# Shaping a minibinder for a HEPN AbiU2-like protein

The surface covered by this binder combines helices rich in nonpolar side chains, two short strands joined by a polar turn, and an extended loop with exposed backbone. It belongs to a HEPN AbiU2-like domain-containing protein from Actinomycetes.

Target sequence: MAVTAAKILMPISTIFGTLSQVGYADDAERYKRAVEAKLRPESIRFALMFASLLQMIHERLKLVVLDEVREFYSVGCDDSGRSIVNEAAYRRAVLDLAPKNKFRASLLWLVESEAITTAQADRLEDIYVHRHAVTHELIKYIVDPDERLDTGLFVEAVEILKAIKRFWAGIMVYTTIDNPADVDLDQVVSLDMMVLQHCVDAVIEGTRAHASE

Starting minibinder, 75 residues: MDRPKTKKDKREYAKEVRKLVRVDENGVSIFRRTFPNGFYLQIDVYIKDGKLYIEIFVINPKGEVVKYELFVIPL

The two are predicted to dock like this:
């Protein structure tokens, strides 16, 4: 077991290049035990699966913010099925809110539309920073007990996605339902949320199934 | 159309969509808007098992679905 763990993972001495040295022998032993706890197969499996969830939600949020706001100004689609947009209206209503940053402009549009709060729009930066760090230094998050996957940020990302989908569902309800006030938009489930829930459930089940071996 | 910021803006947007409504033989409300190149947007609205379904399709001239969105809301 110890030989197999050492063979699978970066040597502990390699990670010291990114970590502060522990000053005392008792602190060093506590640190070593913490590293060994993170190297349990169940912990590694969760870290790998969660990193995938974080990447997925990040890519989904990026597309939802950029594409769905742009498609609101659609006048048709081309032969590949991509939206043809009223570019003047899109520029005036969206892009001009942040002329050098399409993503930021789209977020500001969503804030002005009351789809998300200013706090939620600002929080997306933290989500993207964490995703970037996890993607580029995943071994560090697996081994280093001082580096933690931020599951709270993932939950916040899910809430932002829900808020954006609630906004679009609201437009659809008000255009298609005779008594839209009778519909509780806080209960809406979009296709994106259905897929996300299945992915989260698969991660949870995968962790539990291996724990019984 | 400019982004909907008020209830009035949303109501005006709704008027344009509602001009496209018809109801099929199964009681499904269908909204359809055809684009100049033969692609079309279709929105199907119905109630099934106590839930409101809103399905949104973009369909090419051959009748193939190229984009799909779904909202389900318990009633």
């Amino acid at each position: 077991m110890a030989v197999t763990a050492a063979k699978i993972l970066m040597p502990i001495s390699t990670i010291f290049g990114t970590l502060s040295q522990v000053g005392y022998a008792d602190d060093a032993e506590r640190y070593k035990r913490a590293v060994e706890a993170k190297l349990r197969p169940e912990s590694i499996r969760f870290a790998l699966m969660f990193a995938s969830l974080l990447q997925m939600i990040h890519e989904r949020l990026k597309l939802v913010v950029l594409d769905e706001v742009r498609e609101f100004y659609s006048v048709g689609c081309d032969d590949s099925g991509r939206s043809i947009v009223n570019e003047a209206a899109y520029r005036r209503a969206v892009l001009d809110l942040a002329p050098k940053n399409k993503f930021r402009a789209s977020l500001l549009w969503l804030v002005e539309s009351e789809a998300i709060t200013t706090a939620q729009a600002d929080r997306l930066e933290d989500i993207y920073v964490h995703r970037h760090a996890v993607t580029h230094e995943l071994i560090k998050y697996i081994v280093d007990p001082d580096e933690r996957l931020d599951t709270g940020l993932f939950v916040e990302a899910v809430e932002i996605l829900k808020a954006i989908k609630r906004f679009w569902a609201g437009i659809m309800v008000y255009t298609t339902i005779d008594n839209p006030a009778d519909v509780d938009l806080d209960q809406v489930v979009s296709l994106d949320m259905m897929v996300l829930q299945h992915c989260v459930d698969a991660v949870i089940e995968g962790t539990r199934a291996h724990a019984s071996e | 159309m400019d982004r909907p910021k008020t209830k009035k803006d949303k109501r005006e947007y709704a008027k344009e969509v509602r001009k496209l409504v018809r109801v099929d033989e199964n009681g499904v409300s269908i909204f359809r808007r055809t684009f100049p190149n033969g692609f079309y947007l279709q929105i199907d609205v119905y109630i099934k098992d106590g839930k409101l379904y809103i399905e949104i399709f973009v369909i090419n001239p051959k009748g193939e679905v190229v984009k799909y969105e779904l909202f389900v809301i318990p009633l």

All structures and binding outcomes described here were predicted by computer rather than measured. Each step altered the incumbent, the best design up to that point, and was judged against it.

## 1. Phe71Gln

Phe71Gln, in the binder's fifth strand, was computed to be strongly unfavorable. The phenylalanine ring had nestled among target Lys165, Trp168, Ala169, Met172, Val188 and Ser190. With glutamine there, the binder could not be placed reliably on the target. A smaller, polar side chain probably could not fill this largely nonpolar pocket, and the starting design remained the incumbent.

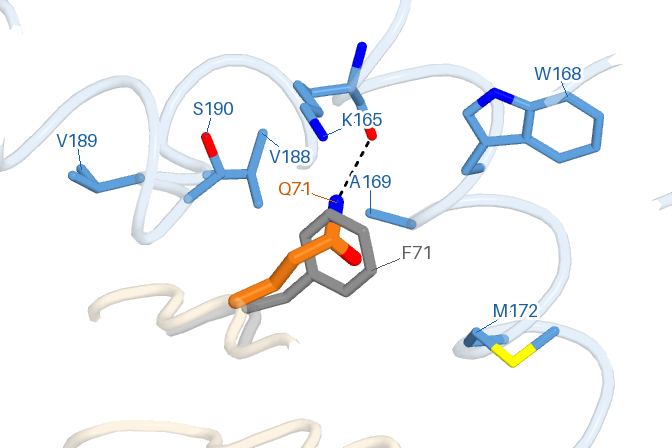
Phe71Gln, with the old side chain in gray, the new in orange, and target residues including Trp168, Met172 and Val188 in blue. Throughout, dashed lines are the polar contacts of just the one model drawn; the text goes by what most predictions agree on, which may be fewer bonds.

## 2. Ala14Leu

In the binder's helix, Ala14Leu was computed to be neutral and was not kept. Alanine had rested against target Thr175, and leucine reached target Ile171 as well. Binder Arg11 picked up target Tyr174 while binder Tyr13 left Thr175, so gains and losses may have canceled.

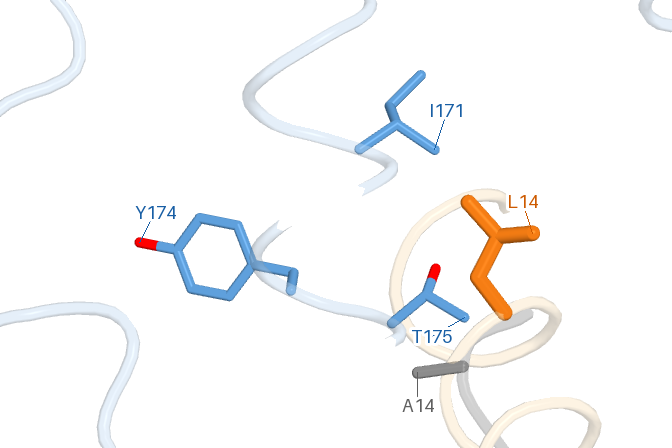
Ala14Leu beside target Ile171, Tyr174 and Thr175.

## 3. Phe39Ser

The third-strand substitution Phe39Ser was computed to be strongly favorable, giving a new incumbent. Phenylalanine had lain against target Cys77, Asp79 and Gly81, around the polar turn. Serine still touched Cys77 and also hydrogen-bonded to its backbone.

Nearby, binder Val58 met target Cys77 and binder Asn60 bonded to the backbone of target Asp79, although binder Ile43 lost touch with target Met172. The bulky ring may have held the turn away from these partners, whereas a small hydroxyl-bearing side chain let it settle in.

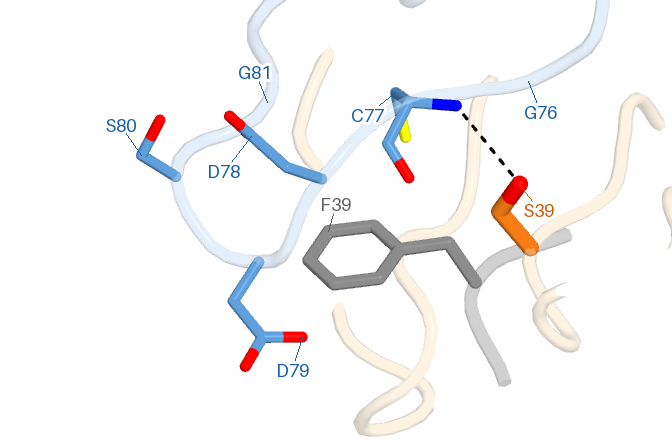
Phe39Ser against the target segment from Gly76 to Gly81.

## 4. Gln42Glu + Val58Lys

Made together in the third and fourth strands, Gln42Glu + Val58Lys was computed to be favorable, and both substitutions were carried forward. Binder position 42 had no lasting target contact with either residue. At position 58, valine had touched only target Cys77. Lysine kept that contact, formed a salt bridge with target Glu71, and hydrogen-bonded to the target's Ser83 and Gly81 backbone.

Meanwhile, binder Lys67 gave up its own bridge to target Glu71, and binder Ser39 lost its packing against Cys77. The new polar network is a plausible source of the gain, but neither substitution was tested alone.

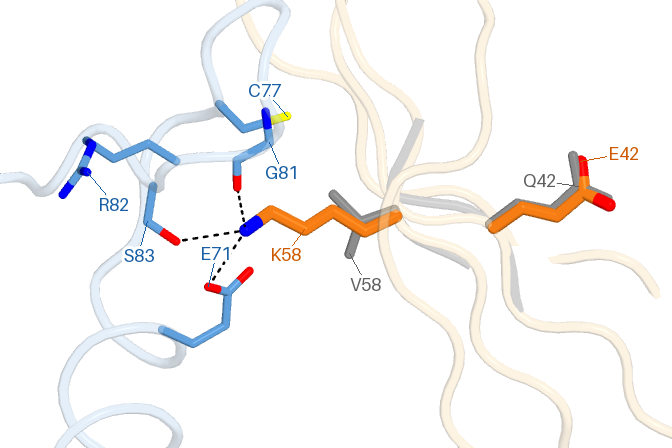
Gln42Glu + Val58Lys, with target Glu71, Cys77, Gly81 and Ser83.

## 5. Phe71Met

Phe71Met was computed to be highly unfavorable and was discarded. Methionine retained the ring's contacts with target Ala169, Met172, Val188 and Ser190 but missed Lys165 and Trp168. Contacts near the binder's N-terminus also shifted. Taken with the glutamine result, this suggested that nonpolar character was not enough and that the pocket preferred a broad, rigid ring.

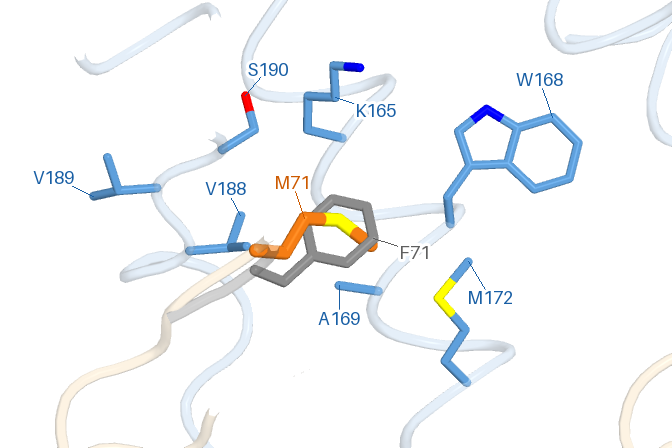
Phe71Met among target Lys165, Trp168, Ala169 and Met172.

## 6. Lys10Met

The computed effect of Lys10Met, in the helix, was neutral, so the incumbent stood. Lysine had leaned on target Ile171, and methionine added target Phe72, Ser113 and Phe167. The contacts did not explain why this wider footprint brought no benefit.

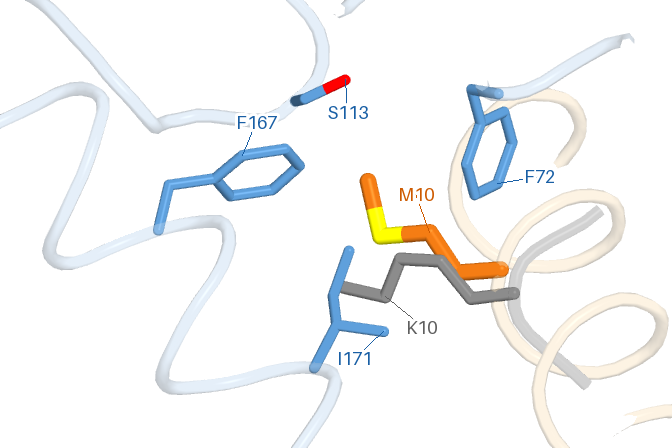
Lys10Met near target Phe72, Ser113, Phe167 and Ile171.

## 7. Val45Leu

Val45Leu added one carbon to a third-strand side chain and was computed to be unfavorable, so valine stayed. Leucine preserved the contact with target Thr176 and extended to target Ile177. Farther away, binder Asp9 lost target Phe72 and Tyr73, while binder Arg3 and Lys10 found new partners. The longer side chain may have nudged the binder out of position, or suited the strand less well than beta-branched valine.

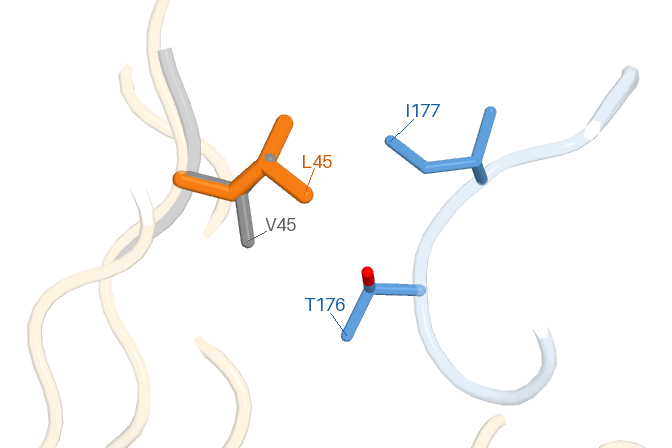
Val45Leu next to target Thr176 and Ile177.

## 8. Arg18Ile

In the loop after the binder's helix, Arg18Ile was computed to be favorable and joined the incumbent. Arginine had touched target Thr175 and hydrogen-bonded to the backbone there and at Tyr174. Isoleucine kept only the packing against Thr175.

Elsewhere, binder Pro4 met target Phe72 and binder Lys7 formed a salt bridge with target Glu114, while binder Asp9 left target Phe72 and Tyr73. Those rearrangements may have helped. A compact side chain may also have cost less to hold in place than a long, charged one.

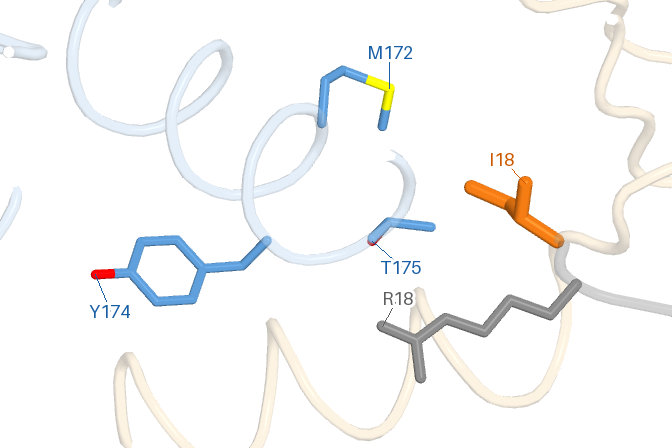
Arg18Ile with target Met172, Tyr174 and Thr175.

## 9. Pro4Phe

Pro4Phe, in the N-terminal loop, was computed to make little difference and was left behind. Proline had touched target Phe72, whereas phenylalanine found no stable partner. New contacts from the binder's helix to target Ser113 and Tyr174 may have compensated.

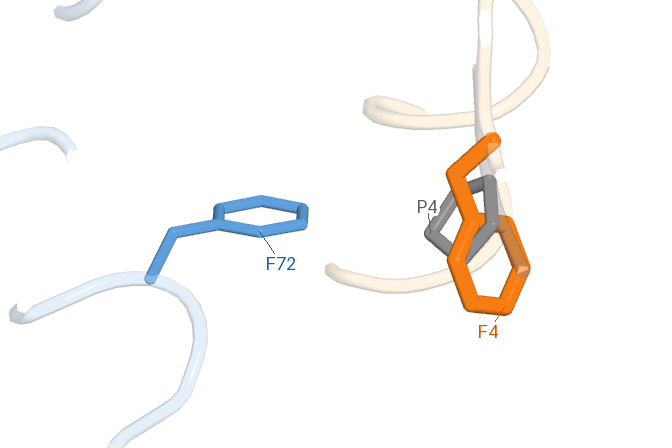
Pro4Phe and target Phe72.

## 10. Leu41Arg

A neutral result was computed for Leu41Arg in the third strand, leaving the incumbent unchanged. Leucine had made no persistent target contact, and arginine only grazed target Glu71, without a salt bridge. Simply placing an opposite charge nearby appeared to achieve little.

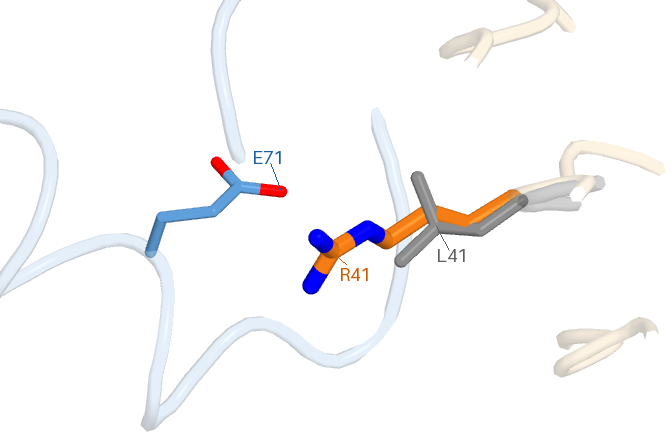
Leu41Arg near target Glu71.

## 11. Ile54Arg

Ile54Arg, in the fourth strand, was computed to be strongly unfavorable and was dropped. Isoleucine had sat against target Met172 and Val173. Arginine kept both, reached target Ile177 and hydrogen-bonded to target Thr176, while binder Leu52 lost target Val183. The likely problem was burying a charge in nonpolar surroundings, where a hydrogen bond would hardly repay the loss of water.

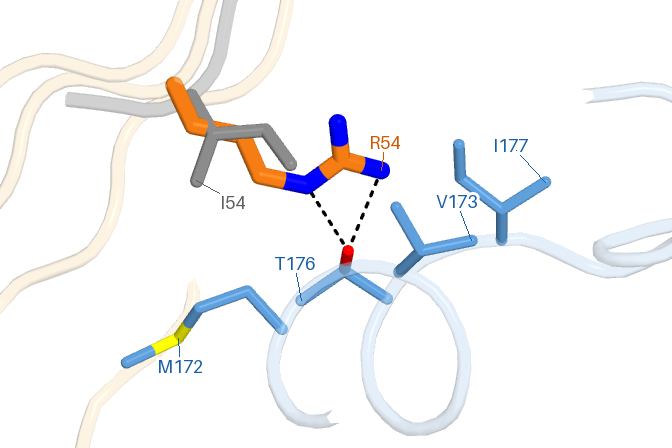
Ile54Arg against target Met172, Val173, Thr176 and Ile177.

## 12. Ala14Leu

Repeated on the updated incumbent, Ala14Leu was again computed to be neutral and was not retained. Alanine had only brushed target Ile171 and Thr175, while leucine pressed against target Phe72 and Ile171. The binder's helix gained contacts with target Tyr174, but binder Lys7 lost its salt bridge and binder Ile18 left Thr175, apparently another even trade.

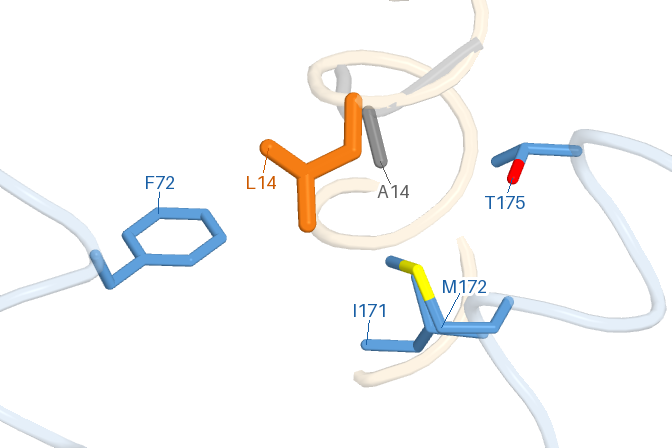
Ala14Leu with target Phe72, Ile171, Met172 and Thr175.

## 13. Ile59Val + Glu69Gly

The pair Ile59Val + Glu69Gly, in the fourth and fifth strands, was computed to be neutral, and neither substitution was kept. Binder position 59 skimmed target Cys77 before and after. Binder Glu69 had formed a salt bridge with target Lys165 while lying near the like charges of target Glu68 and Asp192. Glycine removed attraction and repulsion together, which may have balanced out.

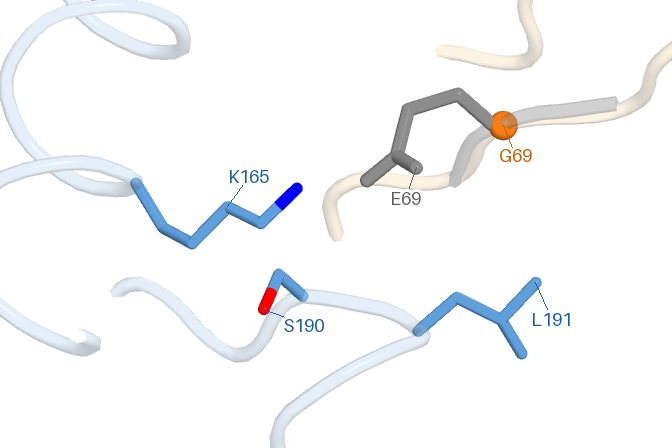
Glu69Gly beside target Lys165, Ser190 and Leu191.

## 14. Arg11Tyr

For Arg11Tyr in the helix, the computed change was negligible, and the incumbent held. Tyrosine kept arginine's contacts with target Ile171 and Tyr174 and added Phe167 and Gly170. Losing the salt bridge between binder Lys7 and target Glu114 may have offset the extra packing.

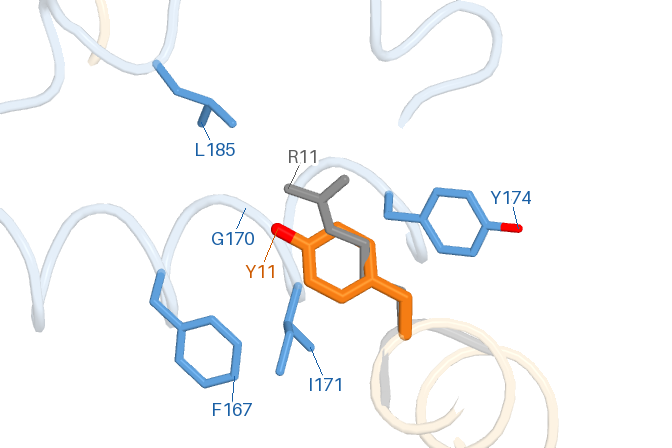
Arg11Tyr among target Phe167, Gly170, Ile171 and Tyr174.

## 15. Arg3Trp

Near the N-terminus, Arg3Trp was computed to be neutral and went no further. Arginine had lain against the similarly charged target Arg92, whereas tryptophan rested on target Tyr73 and Ala89. Relieving the repulsion brought no clear gain, perhaps because this end of the binder contributed little.

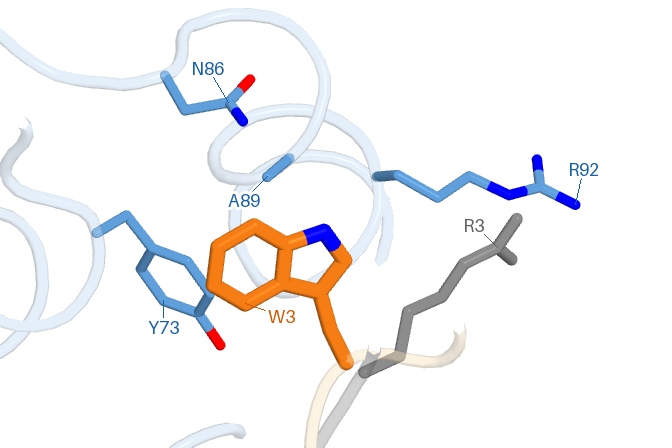
Arg3Trp with target Tyr73, Asn86, Ala89 and Arg92.

## 16. Lys7Arg + Arg11Met

Lys7Arg + Arg11Met, both in the helix, was computed to be neutral and did not displace the incumbent. Binder position 7 kept target Phe167 and gained Ser113, but lost its bridge to target Glu114 and approached the positive charge of target Arg166. Methionine at position 11 held target Tyr174 but not Ile171. New contacts from binder Glu12 and Lys15 to Tyr174 may have made up the difference.

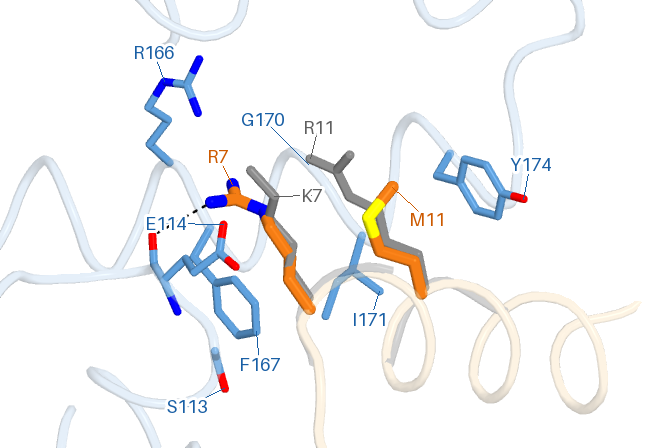
Lys7Arg + Arg11Met near target Glu114, Arg166, Phe167 and Tyr174.

## 17. Phe31Tyr

Phe31Tyr, in the second strand, was computed to be neutral, so phenylalanine remained. Both rings lay against target Thr176, and tyrosine added a hydrogen bond to its backbone. That bond may merely have replaced one with water.

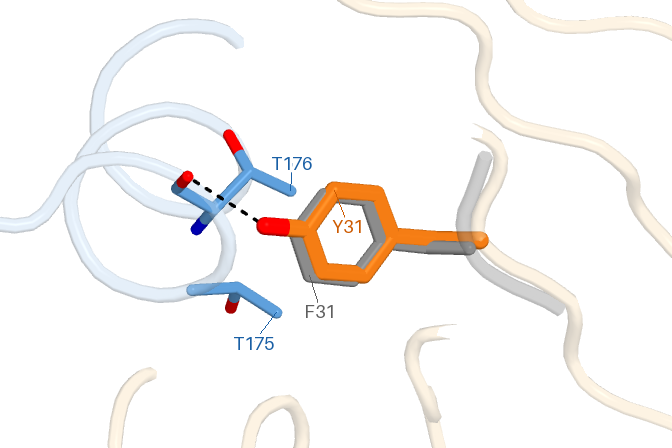
Phe31Tyr beside target Thr175 and Thr176.

## The resulting design

The best design overall emerged at step 8 and carried Arg18Ile + Phe39Ser + Gln42Glu + Val58Lys. It was computed to be far more favorable than the start, with a confidently predicted interface.

Final sequence: MDRPKTKKDKREYAKEVIKLVRVDENGVSIFRRTFPNGSYLEIDVYIKDGKLYIEIFKINPKGEVVKYELFVIPL

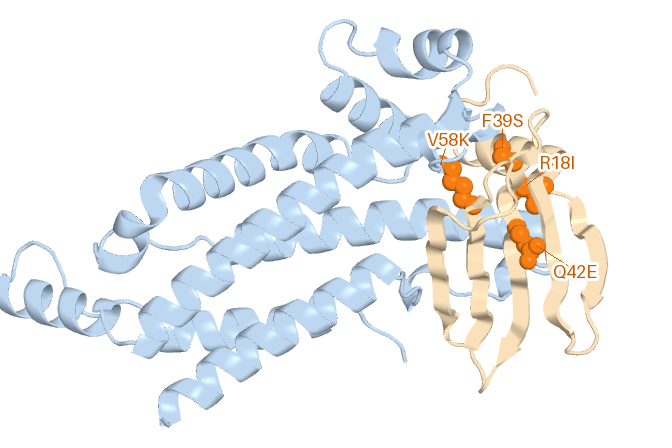
The final complex, with the target in pale blue, the binder in pale orange, and side chains that differ from the start as orange spheres.

## What this target wants from a binder

The predictions favored a closely fitted nonpolar core. Binder position 71 did best with phenylalanine in the pocket around target Trp168 and Met172, position 54 with isoleucine rather than arginine, and position 45 with valine rather than leucine. Alongside them, binder Leu70 and Val72 paired backbone to backbone with target Leu191 and Val189, although neither binder residue was varied.

Around the target's Cys77 and the adjoining turn, the predictions favored polar partners: a small serine at binder position 39 and, tested only together with Glu42, a lysine at 58 reaching target Glu71. At binder position 18, they preferred isoleucine to arginine against target Thr175.

The changes to avoid, by these predictions, were removing the ring at binder position 71, burying a charge at 54, and adding bulk at 39 or 45. Extra contacts from the binder's helix and N-terminal loop were tolerated but brought no clear predicted gain.